Nanobody design against a putative amidase domain

A phenylalanine on one of the target's strands was the landmark of this site, with a second phenylalanine on a nearby loop and charged residues around them. The target was a putative amidase domain-containing protein from Eubacteriales, and the binder was a 122-residue nanobody. The structures and binding effects below may be plausible, but all were computed and none measured.

Target sequence: MLKTYPYNREKAAVYAKKWAFERNPRYMRFDGIGGDCTSFVSQCLFSGGAVMNYARDVGWYYNSPTDRAAAWSGVPYLYNFLTRNRSVGPFAEQTEADGIETGDLIQLGDAAGRWYHSLFVSGFEGSDPLVTTHTFDAFARPLSSYTFSFVRYLHIIAVRNW

Starting nanobody: QVQLVESGGGVVQAGGSLRLSCAASGSSFTIYAMAWYRQAPGNVRRLVAAINVETGGTNYEDSVRGRFTISRDNAENTVSLQMNSLKPEDTAIYYCNVVYARRPSVFLTMSWGQGTQVTVSS

Structure prediction before any mutation:
């Protein structure tokens, strides 16, 4: 029976703090080839106890630079995985700004409707999320300091494992 | 509560330099990062430079890279921004910012300074 386990938001937040301005050498660097933001937030989720999903084409995993899922490092692919995952690994629901908490994700979109940035929620100032991400590296930067056309909020519900 | 005291703003001619300073004080908190933001009229407050207190890692907006240097003084909880080769487009209110957690939490919040005007005349 597939079981649901809690996502450890504290461990994810500690990971984000440690690697905010650095690159974990266990992972390929995506700076200059599309950006490192989504791989960074995937690493945060993994540190929080999320389990990799090895389904081809639609999974979420990283074994090596040449053996990884699109969802590990791609903004729209991570969204599709998290919001559609009914199997092993982390899963999320799209929510409103007041439905997120530390450990959740935010994604930014441009005027053409391209989703181009993944952000990890490290904390809050009042109702303003403080986000940590790569490319451009940020640590606990207020969301209100960004310029974007669209925004979406992903509340990480839990992790599934067998 | 963390309190911030900023200094060093003013008016300078293009090509000149200014040094901003900010000291954080308070009790029962752990500081994780210090930063400078700026806000020009009609725009949102934007990151200029940040420093991670634990790792020493720094981050700069592209338009200031190579001209501005953020540093943390050995006195701790004090951050400076050395601004060289100033341009009229650097004119803004500059805000000191500290990212912290109230112990024993690791979830973050922040405090802002009151802001200091920097004006670069041509």
């Amino acid at each position: 029976m597939l079981k649901t386990y809690p996502y450890n938001r504290e461990k994810a937040a500690v990971y984000a703090k440690k690697w905010a301005f650095e690159r974990n050498p266990r992972y390929m660097r995506f700076d200059g080839i599309g950006g490192d933001c989504t791989s960074f937030v995937s690493q945060c989720l993994f540190s929080g106890g999320a389990v990799m999903n090895y389904a081809r084409d639609v999974g979420w995993y990283y074994n090596s630079p040449t053996d990884r899922a699109a969802a590990w490092s791609g903004v729209p692919y991570l969204y599709n995985f998290l919001t559609r995952n009914r199997s092993v690994g982390p899963f999320a629901e799209q929510t409103e700004a007041d439905g997120i908490e530390t450990g959740d994700l935010i994604q930014l979109g441009d005027a053409a409707g391209r989703w181009y940035h993944s952000l990890f929620v490290s904390g809050f100032e009042g109702s303003d999320p403080l986000v940590t991400t790569h490319t451009f590296d940020a640590f606990a930067r207020p969301l209100s300091s960004y310029t974007f056309s669209f925004v979406r909020y992903l509340h990480i519900i839990a992790v599934r494992n067998w | 509560q963390v309190q911030l005291v900023e200094s060093g703003g003013g008016v300078v001619q293009a090509g000149g330099s200014l040094r901003l300073s900010c000291a954080a004080s308070g009790s029962s908190f752990t500081i994780y990062a210090m930063a400078w933001y700026r806000q020009a009229p009609g725009n949102v407050r934007r990151l200029v430079a940040a420093i991670n207190v634990e790792t020493g890692g720094t981050n700069y907006e592209d338009s200031v890279r190579g001209r501005f240097t953020i540093s943390r003084d050995n006195a701790e909880n004090t951050v400076s921004l050395q601004m060289n080769s100033l341009k009229p487009e650097d004119t803004a209110i500059y805000y000191c910012n500290v990212v912290y957690a109230r112990r024993p939490s690791v979830f973050l919040t922040m405090s802002w300074g009151q802001g200091t005007q920097v004006t670069v005349s041509s």

Numbering runs sequentially along each chain, not by an antibody scheme. Residues belong to the nanobody unless marked as the target's. Each design was built on the running best and compared with it.

1. A33E, G57R and L108F, one change in each CDR, made predicted affinity far lower. A33 and L108 had both rested on target F139, and L108 had also formed backbone hydrogen bonds with target S122 and F124, while G57 only grazed the surface. No reliable pose emerged. Charge or bulk beside the aromatic ring may have been costly, but the three changes could not be separated.

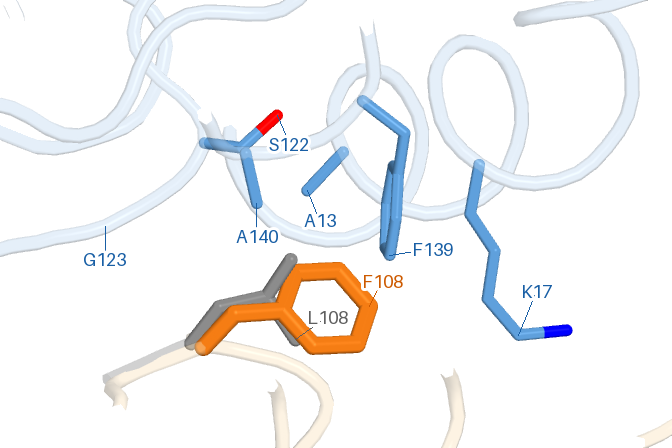
L108F near target K17, S122 and F139, with the old side chain gray, the new one orange and target residues blue. In every panel, a dashed line is a polar contact in that particular model; the description keeps to bonds found in a majority of the models.

2. With T109S in CDR3, predicted binding was greatly reduced. T109 had hydrogen-bonded to the backbone of target F124, and the variant could not be placed with confidence. Serine keeps the hydroxyl, so threonine's methyl group may have helped hold the local shape.

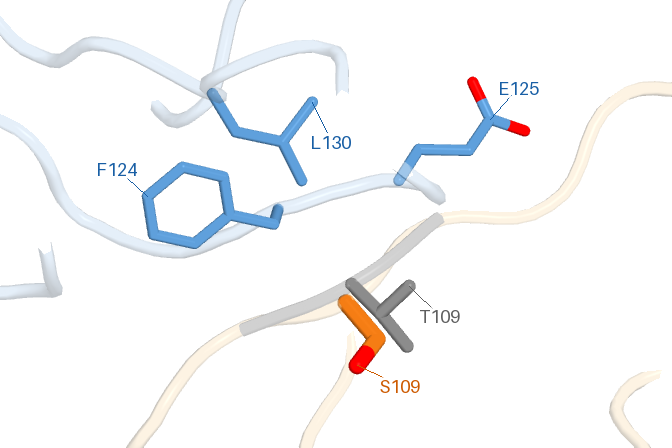
T109S with target F124, E125 and L130.

3. Y32I in CDR1 was inferior by the score. The tyrosine had lain against target K17 and F139, and isoleucine yielded no dependable pose. A flat ring plausibly suited the lysine's long side chain better than a branched hydrocarbon did.

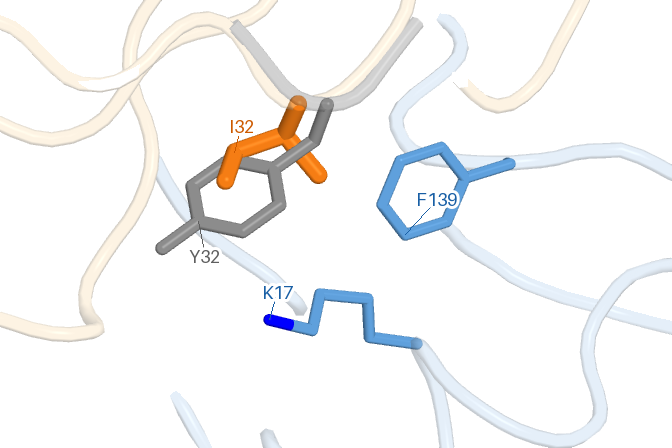
Y32I beside target K17 and F139.

4. Combining N52S and T55S in CDR2 with M110R in CDR3 gave much lower predicted affinity. N52 had touched target F21, T55 was peripheral, and M110 had nestled among target E125, L130 and P142. The pose became uncertain. Arginine in that partly nonpolar spot was a suspect, though it was not tested alone.

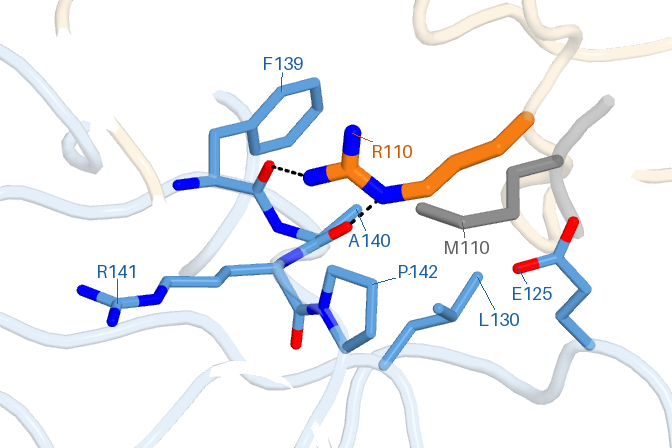
M110R among target E125, L130 and P142.

5. V99I, L108S and M110E, all in CDR3, were together far inferior by the score. The original side chains had covered target A140, F139 and the patch around L130, respectively. No convincing complex was modelled. The set traded two hydrophobic residues for polar ones and may have put an acid close to target E125.

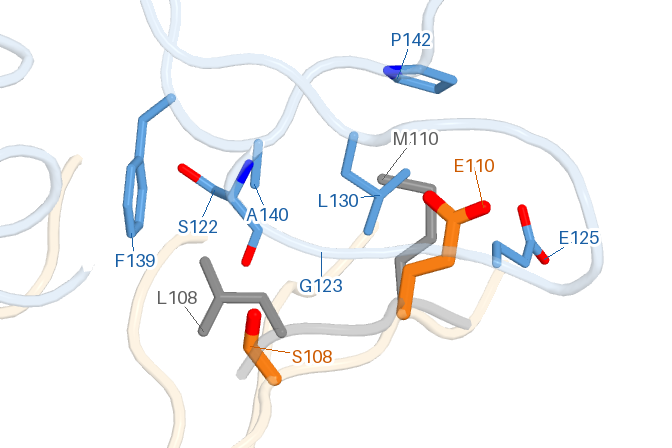
L108S and M110E laid onto the earlier pose, near target S122, E125, L130 and F139.

6. T55K left predicted binding essentially unchanged. Threonine had hardly reached target K18 and E22, whereas lysine formed a salt bridge with target E22. Exposed ion pairs often gain little over contact with water, which could explain the result. The starting nanobody remained the running best.

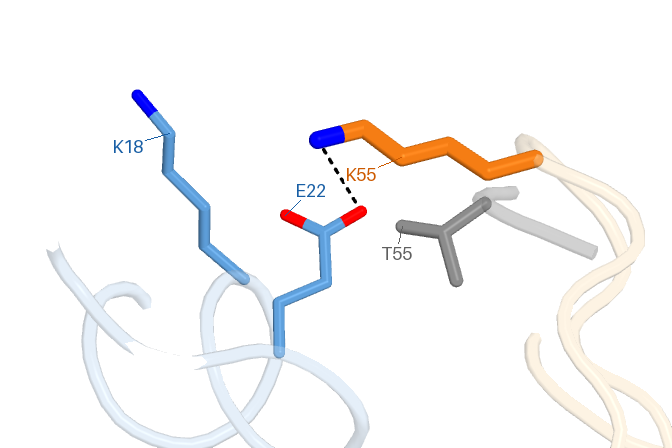
T55K with target K18 and E22.

7. N52S by itself improved predicted binding and became the running best. Serine sat against target F21 just as asparagine had, so the contacts did not explain the gain. The result did suggest that this change had not been the problem in design 4.

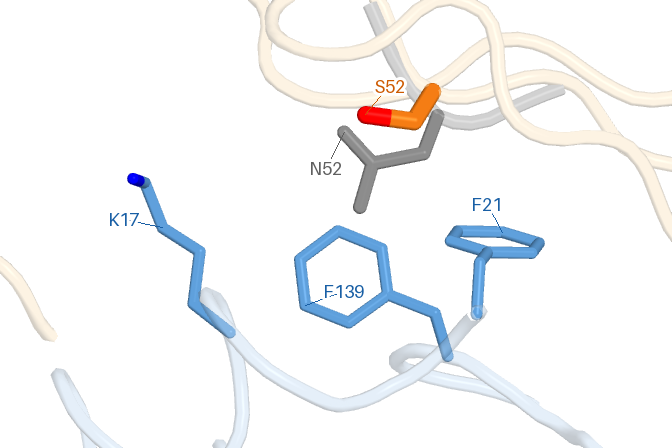
N52S near target K17, F21 and F139.

8. For T109W, predicted affinity was far lower. Tryptophan removed the hydroxyl and added considerable bulk where threonine had bonded to the backbone of target F124, and no trustworthy pose resulted. Since serine had also fared badly, the position seemed to need threonine's particular shape and chemistry.

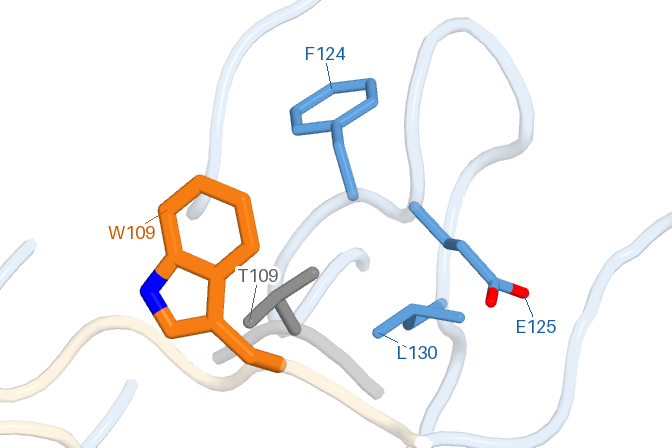
T109W with target F124, E125 and L130.

9. V106D in CDR3 sharply reduced predicted binding. Valine had leaned on target E10 and V14, but aspartate made no lasting contact, perhaps because that glutamate repelled it. The salt bridge from E54 to target K17 also disappeared, as did the contacts of V44 with target S145 and F107 with target R9.

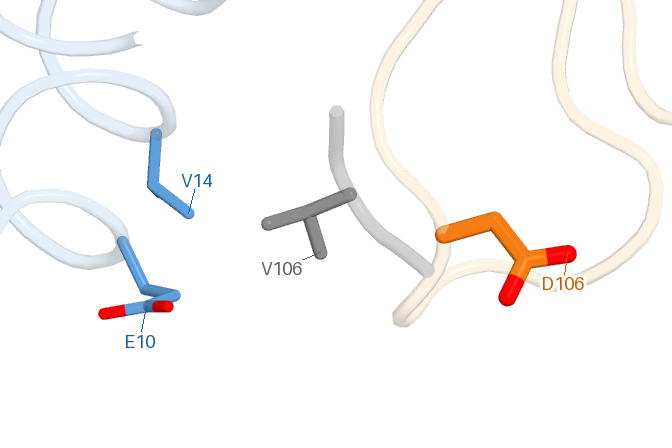
V106D near target E10 and V14.

10. M110L was far superior by the score and joined S52 in the running best. Leucine met the same target residues as methionine: E125, L130 and P142. Its more compact, less flexible side chain may have fitted them better. Elsewhere, T55 gained a hydrogen bond to target E22 and N59 reached target F136, while E54 lost its salt bridge and F107 left target R9 and E10.

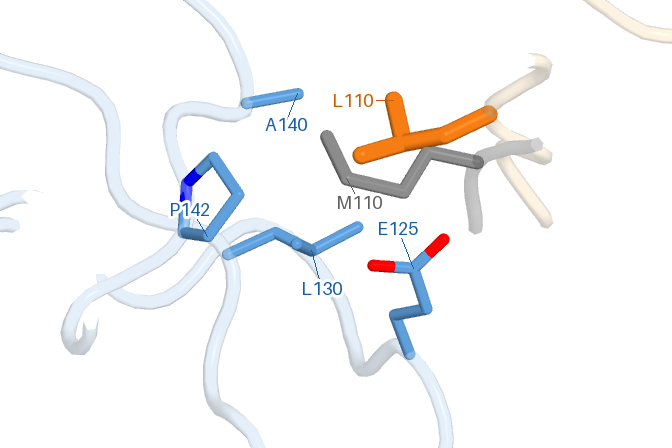
M110L among target E125, L130, A140 and P142.

11. Predicted affinity was higher with S52I and N59D in CDR2 plus V106T, and all three were carried forward. I52 spanned target F21 and F139, where serine had reached only the first. D59 kept the hydrogen bond to the backbone of target D137 and added contact with target F21, despite lying near that aspartate's like charge. T106 gave up valine's contacts, so losing them was probably not the whole problem in design 9. Broader aromatic packing was a reasonable explanation, but no single change could be credited.

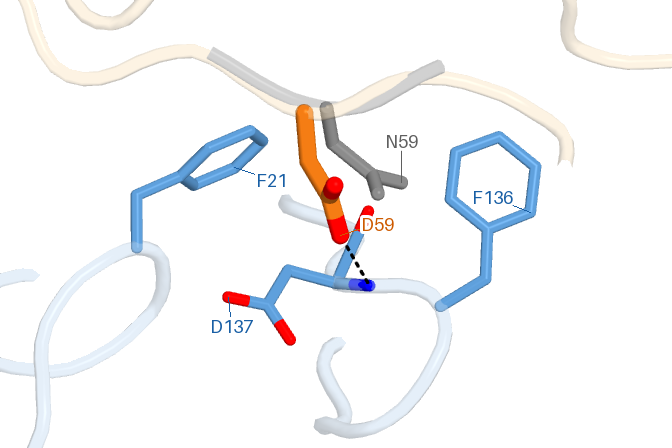
N59D with target F21, F136 and D137.

12. Y32D, D59N and L110T together reduced predicted binding. D32 gained a salt bridge with target K17, and T110 hydrogen-bonded to target E125 but lost contact with target P142. N59 kept its bond to the target backbone and removed the like-charge pairing, yet no longer packed against target F136 or D137. The new polar interactions apparently did not repay the lost packing.

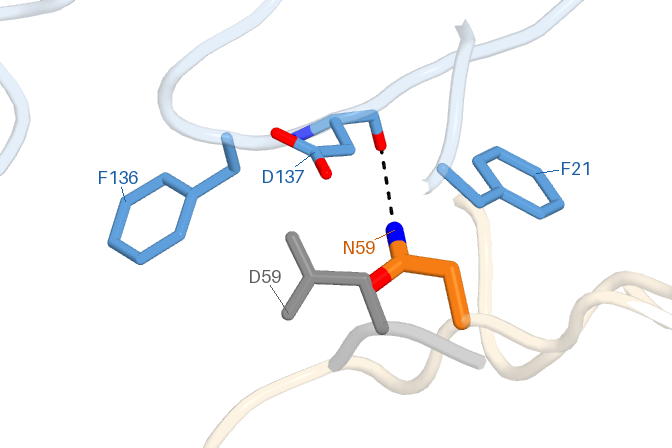
D59N with target F21, F136 and D137.

13. The combination of I52V, G57I and V99M was far inferior by the score. I52 had bridged target F21 and F139, G57 had skimmed target F21, and V99 had covered target F139 and A140. The variant had no well-defined pose. Shortening one side chain while enlarging two could have spoiled the fit in several places.

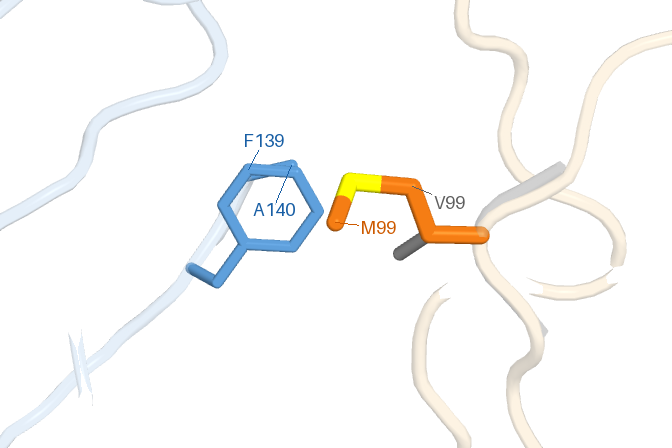
V99M laid onto the earlier pose, beside target F139 and A140.

14. L108P lowered predicted affinity. Leucine had packed against target S122 and F139, while proline touched only target A140, and F107 picked up a contact with target T102. Proline has a shorter reach and restricts the backbone, either of which might have cost the loop its hold on target F139.

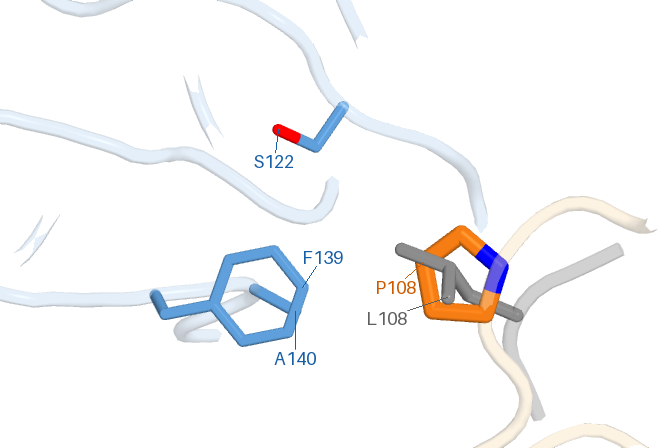
L108P near target S122, F139 and A140.

15. After G57S, predicted binding was greatly reduced. Serine packed against target F21, which glycine had only brushed, and A33 gained contact with target F139. These additions did not explain the drop. CDR2 may have needed a backbone conformation that glycine adopts most easily, consistent with the poor results of the combinations carrying arginine or isoleucine here.

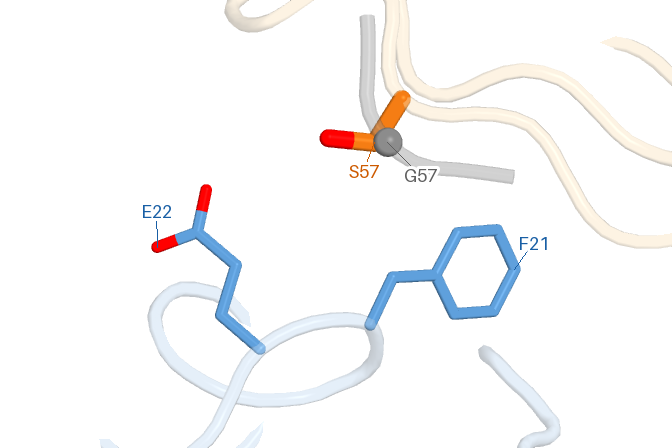
G57S near target F21 and E22.

16. L110F was inferior by the score. Phenylalanine kept contact with target L130 and reached target A140, but left target E125 and P142, and the nanobody shifted. Y32 and A33 moved onto target F21, while framework residues Y37 and V44 lost target P142 and S145, respectively. The ring was probably too large for the space leucine had filled.

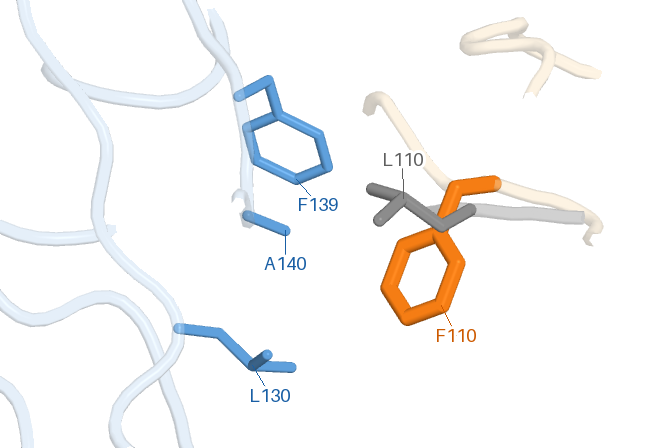
L110F with target L130, F139 and A140, with the old binder laid onto the new pose.

17. V99W gave far lower predicted affinity. Valine had sat against target F139 and A140, and with tryptophan no credible pose was found. Crowding was the likely cause, in keeping with the poor combinations containing isoleucine or methionine at this position.

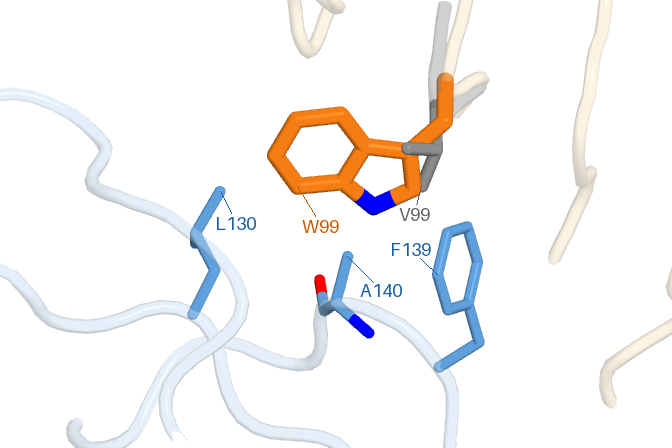
V99W laid onto the earlier pose, near target L130, F139 and A140.

18. With Y32W, T58L and D59F, predicted binding was strongly reduced. Y32 had rested on target K17, T58 had scarcely met target F21, and D59 had combined packing with a hydrogen bond to the backbone of target D137. The placement became unreliable. Phenylalanine's side chain could not make such a bond, but added bulk at any of the three positions might also have contributed.

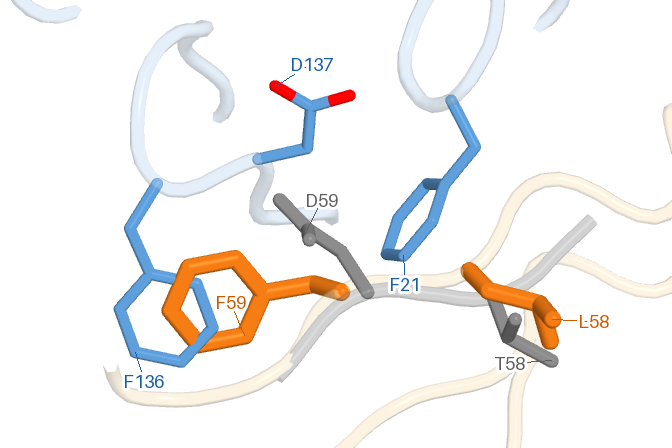
D59F and T58L laid onto the earlier pose, near target F21, F136 and D137.

Design 11 was the overall best, carrying N52I, N59D, V106T and M110L relative to the start. It was far superior to the starting nanobody by the score, and its interface was modelled with confidence.

Final nanobody: QVQLVESGGGVVQAGGSLRLSCAASGSSFTIYAMAWYRQAPGNVRRLVAAIIVETGGTDYEDSVRGRFTISRDNAENTVSLQMNSLKPEDTAIYYCNVVYARRPSTFLTLSWGQGTQVTVSS

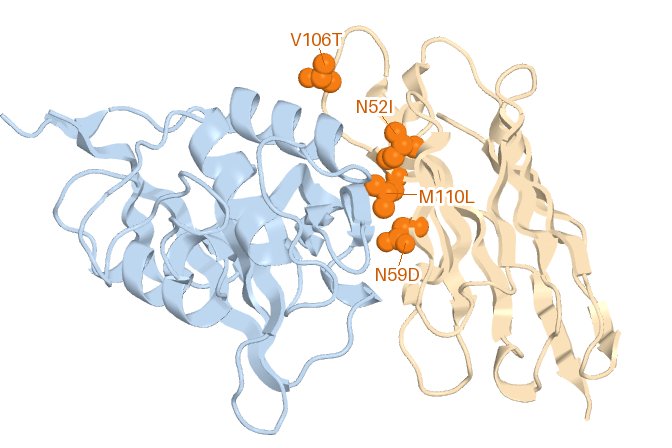
The final complex, with the target pale blue, the nanobody pale orange and side chains that differ from the start as orange spheres.

For this target, the predictions favor closely fitted, medium-sized hydrophobic side chains: I52 across target F21 and F139, V99 and L108 around target F139, and above all L110 against target E125, L130 and P142. Position 59 appears to suit a small polar residue that can bond to the backbone of target D137, with aspartate in the best combination. They also favor keeping Y32 against target K17, along with G57 and T109. Framework residues Y37, V44, L47, E61 and W112 completed the modelled interface but were never varied.

The predictions argue against large rings at 99, 109 and 110, proline at 108 and an acid at 106. Less certainly, they disfavor polar or charged residues at 110. An added salt bridge or contact was no guarantee of higher predicted affinity, so preserving the fit around the target's aromatic residues looks the better priority.